Fitting a nanobody around an arginine and a strand edge

An arginine stands on a helix near the end of our target, offering a positive charge, hydrogen bond donors and a long flank to lean against. The target is a Gemmatimonadota protein containing a ribosomal eL8/eL30/eS12/Gadd45 domain, and the binder is a nanobody. Every structure and binding effect here is computed, and none is measured.

The target sequence: MGQRSDPPRTASRLLRGLGLARRAGQLRVGVDAVQRAIRRSEAAAVVIASDAPPQVQRKLERLLSSHSLPHTVVLDGDRLGRAVGRERVVALAVTEESLGHRVLELARALEG

The starting nanobody: QVQLVESGGGSVQAGGSLRLSCAASGTIRNIWTMGWFRQAPGKEREGVAALGTGDGKTYYADSVKGRFTVSLDNAKNTVYLQMNSLKPEDTALYYCAASHSVTLRRWNAEFIAYWGQGTQVTVSA

The two are predicted to dock like this:
């Protein structure tokens, strides 16, 4: 199998996956859109930027916990934004279950 | 809903060992991280050890590294904490915890979705 710790390659795969999800209509972009997706039971997984404002992060974490939704805190808003054709994005929801699971696996791999 | 049931606590002399168990049941599909916290009298609850349910990656607090081992039996949905070389300072109520987050380095009480009721560990000098 590939290298145990190859963070640049893993980060690129995650970011490309998010870009592809957006083109497929399987991504919700931004804090408000993510919250709506969670409340409507559309979200399969949520990605939060590591540099999201603390109050935003806490608010999303509480909502995610109450809906038993898996999530990750990873990368930063500038990188996430660029992956989906924006300047800066602090929250994303993946709405397709298999893709959401893969995004979470890649995020876990980034921790080493 | 997820239920966490701890067992294995007790009293032991310094230098001894204990093994804690935590059986998880219910809708565990979206649990990505499981592990242990502890709370000594007069202190805040602190993260001790955590494990990723899919890949088995682990986190340990500095105070327990080399002495404690966290593990998971996927078939039984049971997470264990093997505690060796116990010290009086390890005396605390130990809680099993589970999270929907995949982020191990955020093993903080604020982000825990489910808690067990706790099992007491007492280490005498």

Numbering runs straight along each chain, with no antibody scheme. The arginine is the target's Arg108, and all three binding loops of the nanobody reach it, while CDR3 also pairs with a target strand at His71. Each mutant alters the nanobody and is compared with the baseline, the best design so far.

How does changing glycine 52 to phenylalanine, in CDR2, affect binding? The mutant is predicted to bind far more weakly. Glycine only grazes the target's Arg108, whereas the ring rests against it and Glu111. But the binder's Trp32 and Thr33 lose their hydrogen bonds to that arginine, and Asp55 stops packing against it, which suggests crowding.

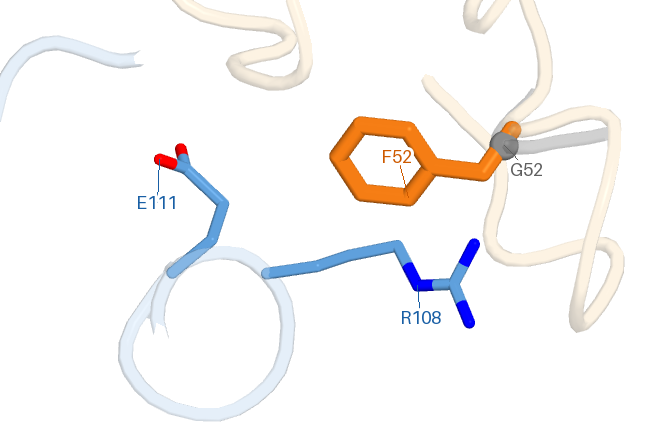
Glycine 52 to phenylalanine by the target's Arg108 and Glu111, with the old side chain gray, the new one orange and target residues blue. These views use one predicted model apiece and draw its polar contacts as dashes; some don't hold up in repeat predictions, and the text doesn't count them.

Could lysine 57 to tyrosine, also in CDR2, weaken the interaction? Unlikely, as predicted binding stays similar. Lysine hydrogen bonds to the backbone of the target's Gly112, while tyrosine lies against Arg108, Ala109 and Gly112. It looks like an even trade.

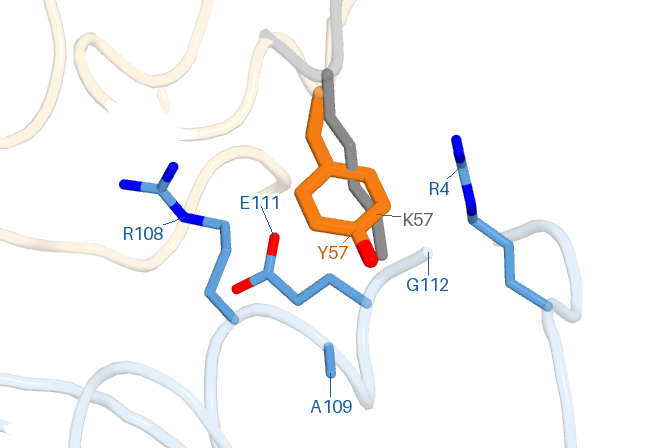
Lysine 57 to tyrosine, with the target's Arg108, Ala109 and Gly112.

Is valine 102 to threonine, in CDR3, worth making for tighter binding? Yes, it is predicted to bind better, and it becomes the baseline. Threonine is shaped much like valine, and it keeps the backbone pairing with the target's His71 and the packing against Thr72, Leu104 and Arg108, though not Ala107. It also hydrogen bonds to Thr72, the likely source of the gain.

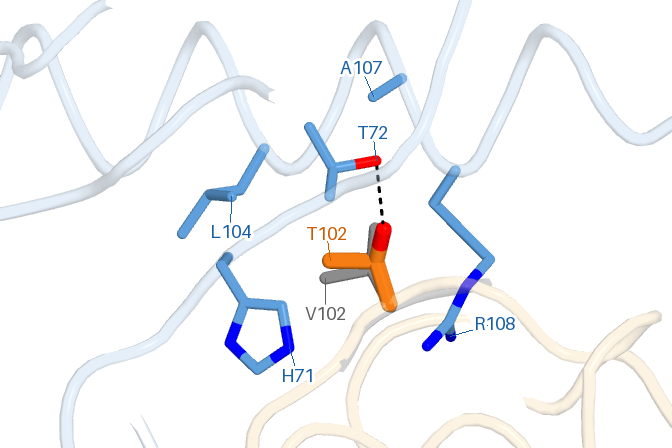
Valine 102 to threonine among the target's His71, Thr72, Leu104, Ala107 and Arg108.

Does the nanobody attach better with neighboring threonine 103 changed to serine? No, it is expected to hold about as before. The residue swaps a hydrogen bond with the target's Val73 backbone for one with Glu111, while the binder's Arg105 loses its links to both. The baseline keeps threonine.

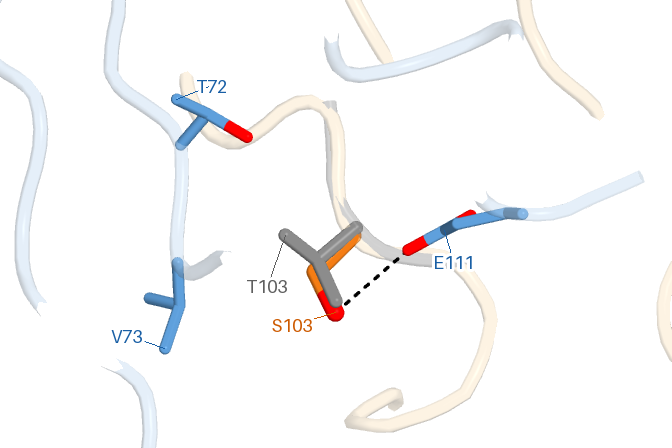
Threonine 103 to serine near the target's Thr72, Val73 and Glu111.

Would leucine 104 to glutamate, next along CDR3, hurt binding? Yes, it is predicted to hurt badly. Leucine's backbone hydrogen bonds to the target's Glu111, and the mutation replaces that bond with two negative charges close together. The binder's Arg105 also loses its salt bridge there, but the previous mutant tolerates that, so repulsion is the likelier cause.

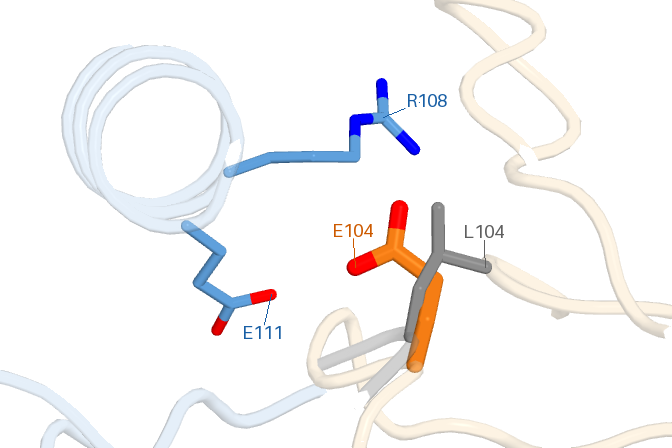
Leucine 104 to glutamate beside the target's Arg108 and Glu111.

How does the mutant with asparagine 108 to tyrosine compare? Its modelled binding is about the same. Neither side chain at this CDR3 position keeps steady contact with the target. A salt bridge from the binder's Arg29 to the target's Glu97 disappears at no apparent cost.

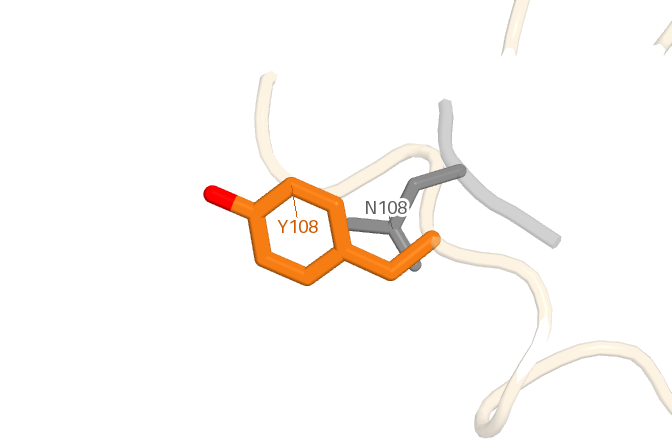
Asparagine 108 to tyrosine, with no target residue close enough to draw.

Could combining threonine 103 to serine, asparagine 108 to tyrosine and phenylalanine 111 to proline weaken the interaction? Yes, the prediction is weaker binding. Proline still touches the target's Glu61, but serine makes only glancing contacts, and the binder's Glu110 leaves the target's Arg58. The first two mutations are neutral separately, which casts suspicion on this CDR3 proline without isolating it.

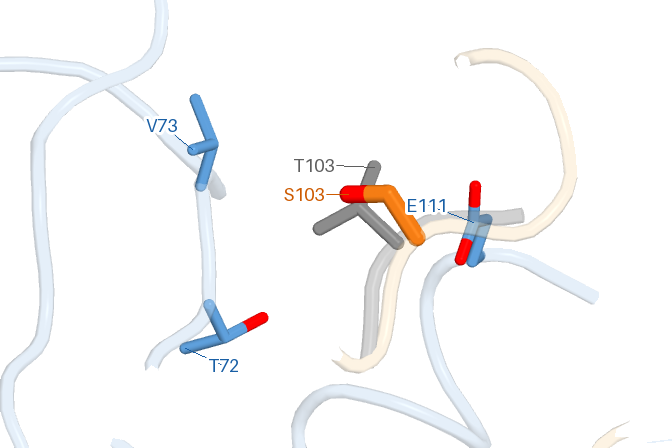
Threonine 103 to serine in the combined mutant, near the target's Val73 and Glu111.

Is a mutant with threonine 102 to valine, threonine 103 to serine and phenylalanine 111 to tyrosine worth synthesizing? No, it is predicted to bind worse. Tyrosine meets the target's Glu61 just as phenylalanine does, and serine bonds to Glu111, but valine gives up the hydrogen bond to Thr72. That fits the earlier benefit of threonine, although the other mutations may contribute.

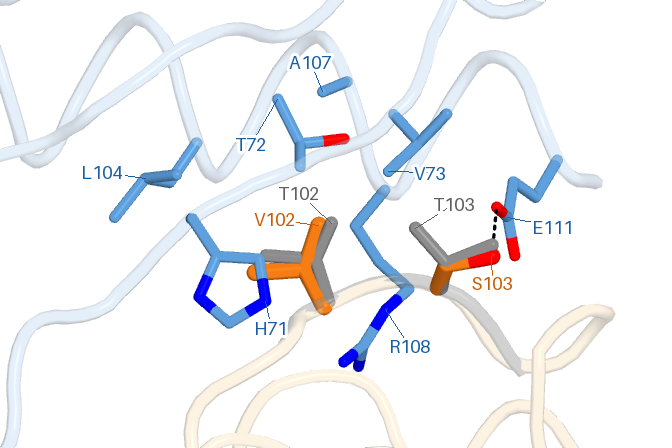
Threonine 102 to valine and threonine 103 to serine, with the target's His71, Thr72, Val73 and Glu111.

Does histidine 100 to aspartate, in CDR3, help the nanobody attach? No, it is predicted to attach far less well. Histidine nestles against the target's Ser68 and Leu69 and pairs backbones with His71. A short, charged side chain may be a poor substitute for that ring, but the mutant has no reliable modelled position, so its contacts cannot tell us why.

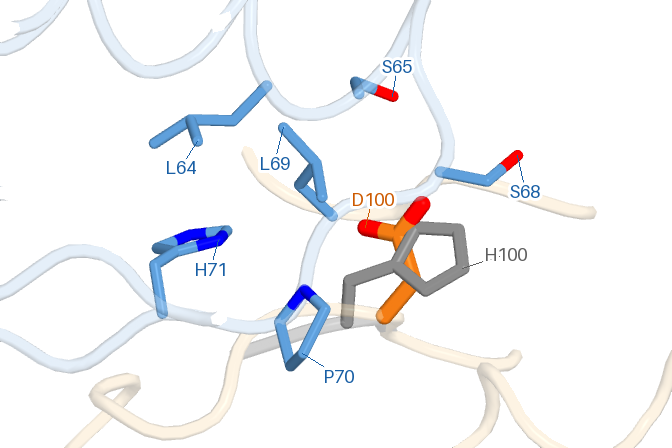
Histidine 100 to aspartate, overlaid on the earlier design's pose, by the target's Ser68, Leu69 and His71.

Would glycine 52 to threonine hurt the grip? Yes, it is expected to hurt, though less dramatically than phenylalanine. Threonine presses on the target's Arg108 where glycine hardly reaches, and the binder's Trp32 and Thr33 again lose their hydrogen bonds to it. Both results suggest that the arginine needs the room glycine leaves.

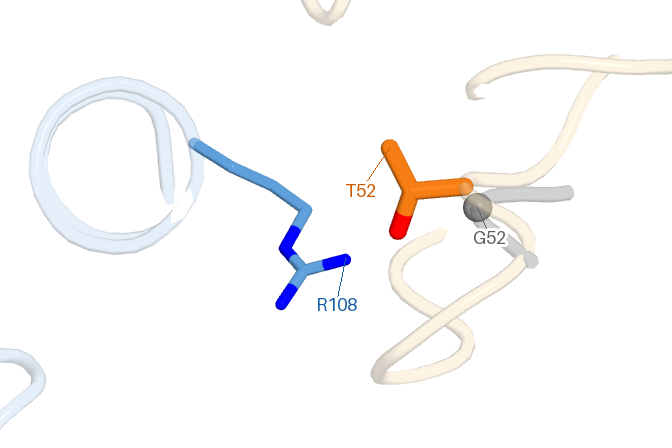
Glycine 52 to threonine beside the target's Arg108.

What happens with tryptophan 32 to leucine in CDR1, together with threonine 103 to serine and phenylalanine 111 to tryptophan? Predicted binding is tighter, and all three enter the baseline. Leucine keeps contact with the target's Pro70 but gives up His101, Leu104 and Glu105, and serine loses the bond to Val73. The new tryptophan reaches beyond Glu61 to the target's Gln57 and Arg58, while the binder's His100 gains another hydrogen bond to His71. Broader helix coverage is a plausible explanation, but no mutation can take the credit alone.

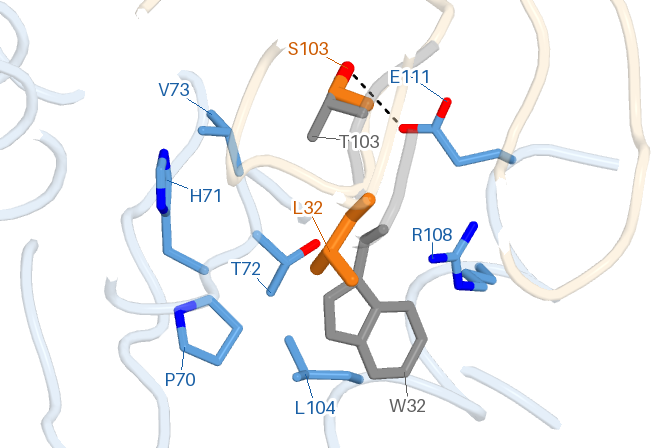
Tryptophan 32 to leucine and threonine 103 to serine, with the target's Pro70, Val73, Arg108 and Glu111.

Could tryptophan 111 to proline weaken this new baseline? Yes, and the predicted loss is large. Proline retains only the target's Glu61, leaving Gln57 and Arg58, and the binder's His100 loses its added bond. As the earlier proline mutant hints, this helix seems to favor a broad ring lying across its long side chains.

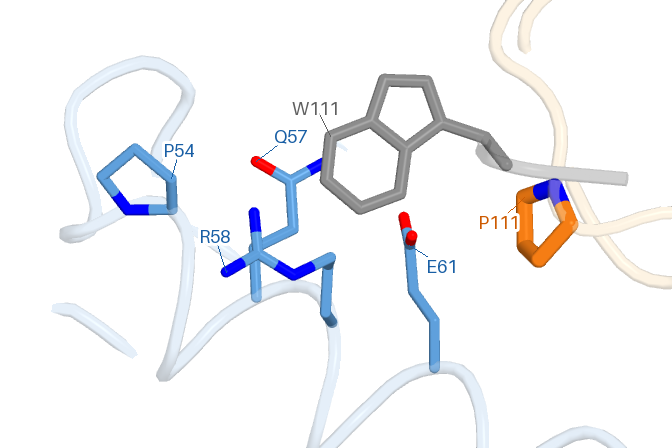
Tryptophan 111 to proline, with the target's Pro54, Gln57, Arg58 and Glu61.

Is it worth combining leucine 32 to tryptophan, glycine 56 to asparagine in CDR2, and asparagine 108 to tyrosine? Probably not, since computed binding looks unchanged. Tryptophan trades the target's Pro70 for His101, Leu104 and Glu105, and the other two positions make no lasting contact before or after.

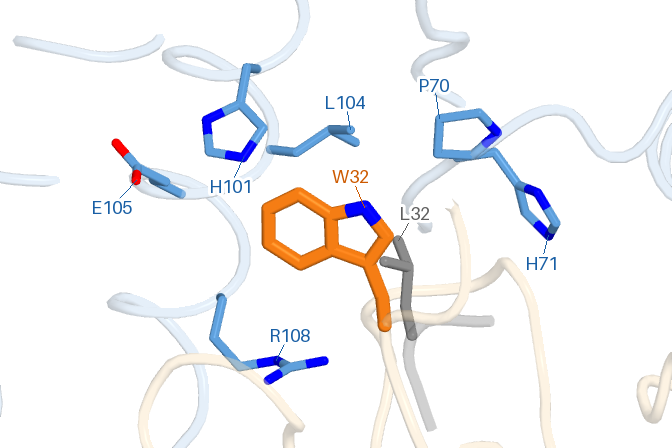
Leucine 32 to tryptophan in the combined mutant, near the target's Pro70, His101, Leu104 and Glu105.

Does leucine 32 to tryptophan alone make the nanobody attach better? No, the prediction is about as before. The ring adds the target's His101 and Leu104 to the Pro70 contact. The binder's Thr33 and Thr102 regain hydrogen bonds to Arg108, while its Lys57 loses one to that arginine and His100 loses its added bond. Leucine is therefore unlikely to explain the earlier three-mutation gain.

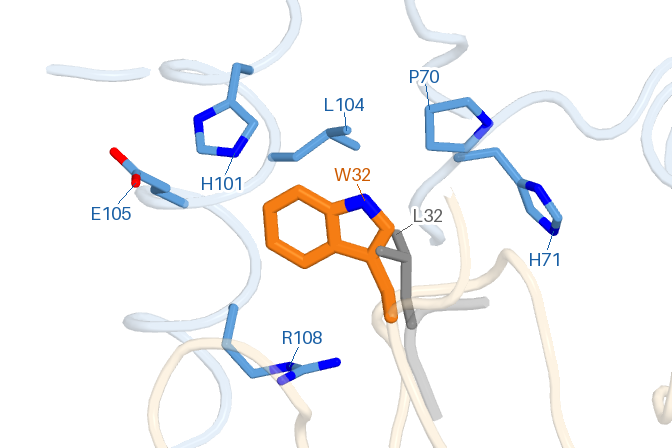
Leucine 32 to tryptophan alone, with the target's Pro70, His101, Leu104 and Arg108.

Would lysine 57 to arginine hurt binding? No, it is predicted to help, and it joins the baseline. Lysine here hydrogen bonds to the backbone of the target's Arg108, whereas arginine lies against that residue and forms a salt bridge with Glu111. Tyrosine offers packing without a gain, so a positive charge that reaches the glutamate probably matters.

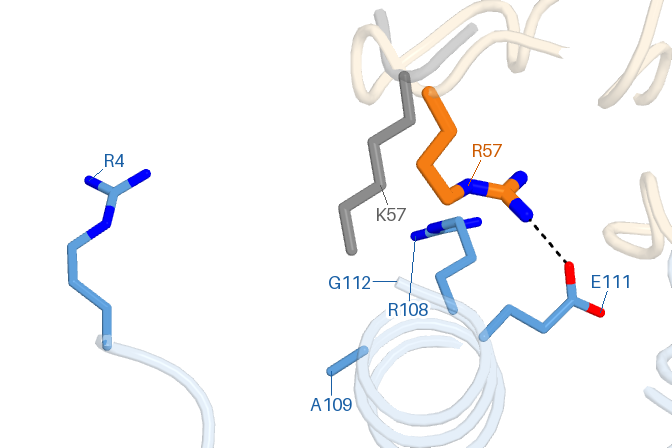
Lysine 57 to arginine, with the target's Arg108, Glu111 and Gly112.

How does leucine 32 to tryptophan fare with that arginine in place? It is now predicted to bind more weakly. Tryptophan adds the target's His101, Leu104 and Arg108 to Pro70, but the binder's His100 loses its added bond and Trp111 slips off the target's Gln57. Perhaps the ring and the binder's Arg57 compete for room around the target's Arg108, though the contacts do not settle it.

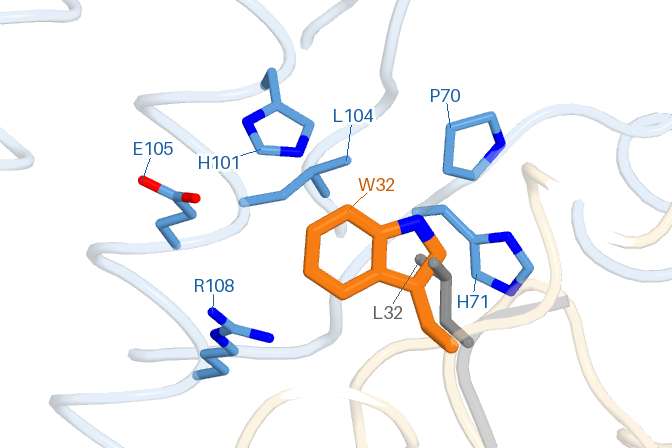
Leucine 32 to tryptophan, with the target's Pro70, His101, Leu104 and Arg108.

Could leucine 32 to glycine weaken the interaction? Yes, it is predicted to weaken it greatly. The contact with the target's Pro70 vanishes, the binder's Thr102 stops packing on Thr72, and His100 again loses its added bond. This position appears to need some hydrophobic bulk, with leucine supplying enough.

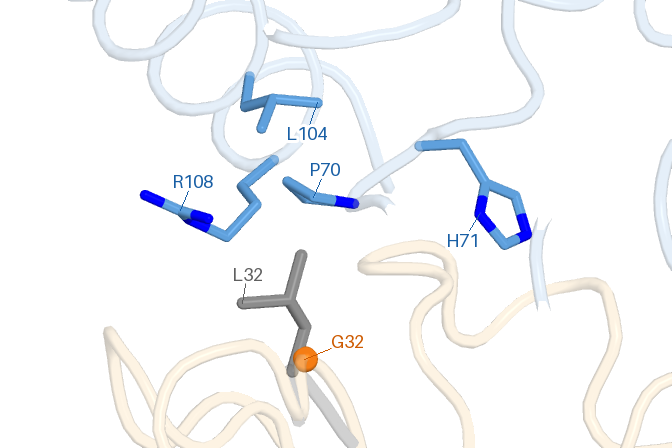
Leucine 32 to glycine near the target's Pro70 and His71.

The best design carries Leu32, Arg57, Thr102, Ser103 and Trp111. It is predicted to bind far better than the starting nanobody, with a confidently modelled interface.

Its sequence: QVQLVESGGGSVQAGGSLRLSCAASGTIRNILTMGWFRQAPGKEREGVAALGTGDGRTYYADSVKGRFTVSLDNAKNTVYLQMNSLKPEDTALYYCAASHSTSLRRWNAEWIAYWGQGTQVTVSA

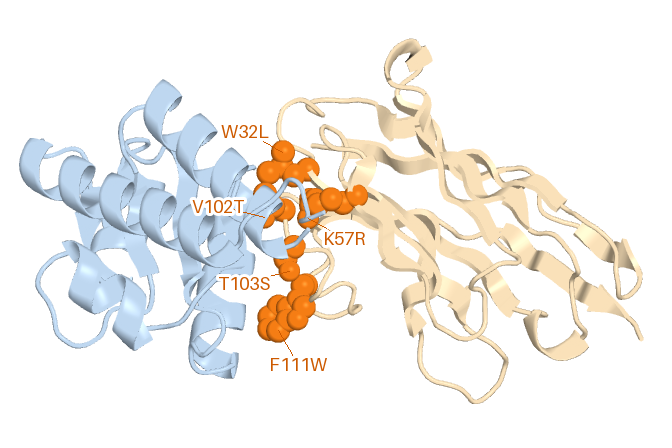
The final complex, with the target pale blue, the binder pale orange and side chains that differ from the start as orange spheres.

What does this target want? Along its strand, the predictions favor backbone pairing with His71 from the binder's His100 and Thr102, with the histidine ring against the target's Ser68 and Leu69 and the threonine hydroxyl bonded to Thr72. Nearby, the target's Pro70 suits a medium hydrophobic side chain at binder position 32.

On the helices, they favor complementary charges and broad packing. The binder's Asp55 pairs with the target's Arg108, and its Arg57 with the target's Glu111. The binder's Trp111 covers the target's Gln57, Arg58 and Glu61, supported in the final model by salt bridges from binder Arg106 and Glu110, neither of which is tested by mutation.

The predictions argue against adding bulk at binder position 52, putting an acid at 100 or 104, and using glycine at 32 or proline at 111. Binder position 103 accepts serine or threonine, and changing 108 to tyrosine offers little. Extra contact alone is a poor guide here, since several larger side chains touch more of the target while their neighbors lose hold.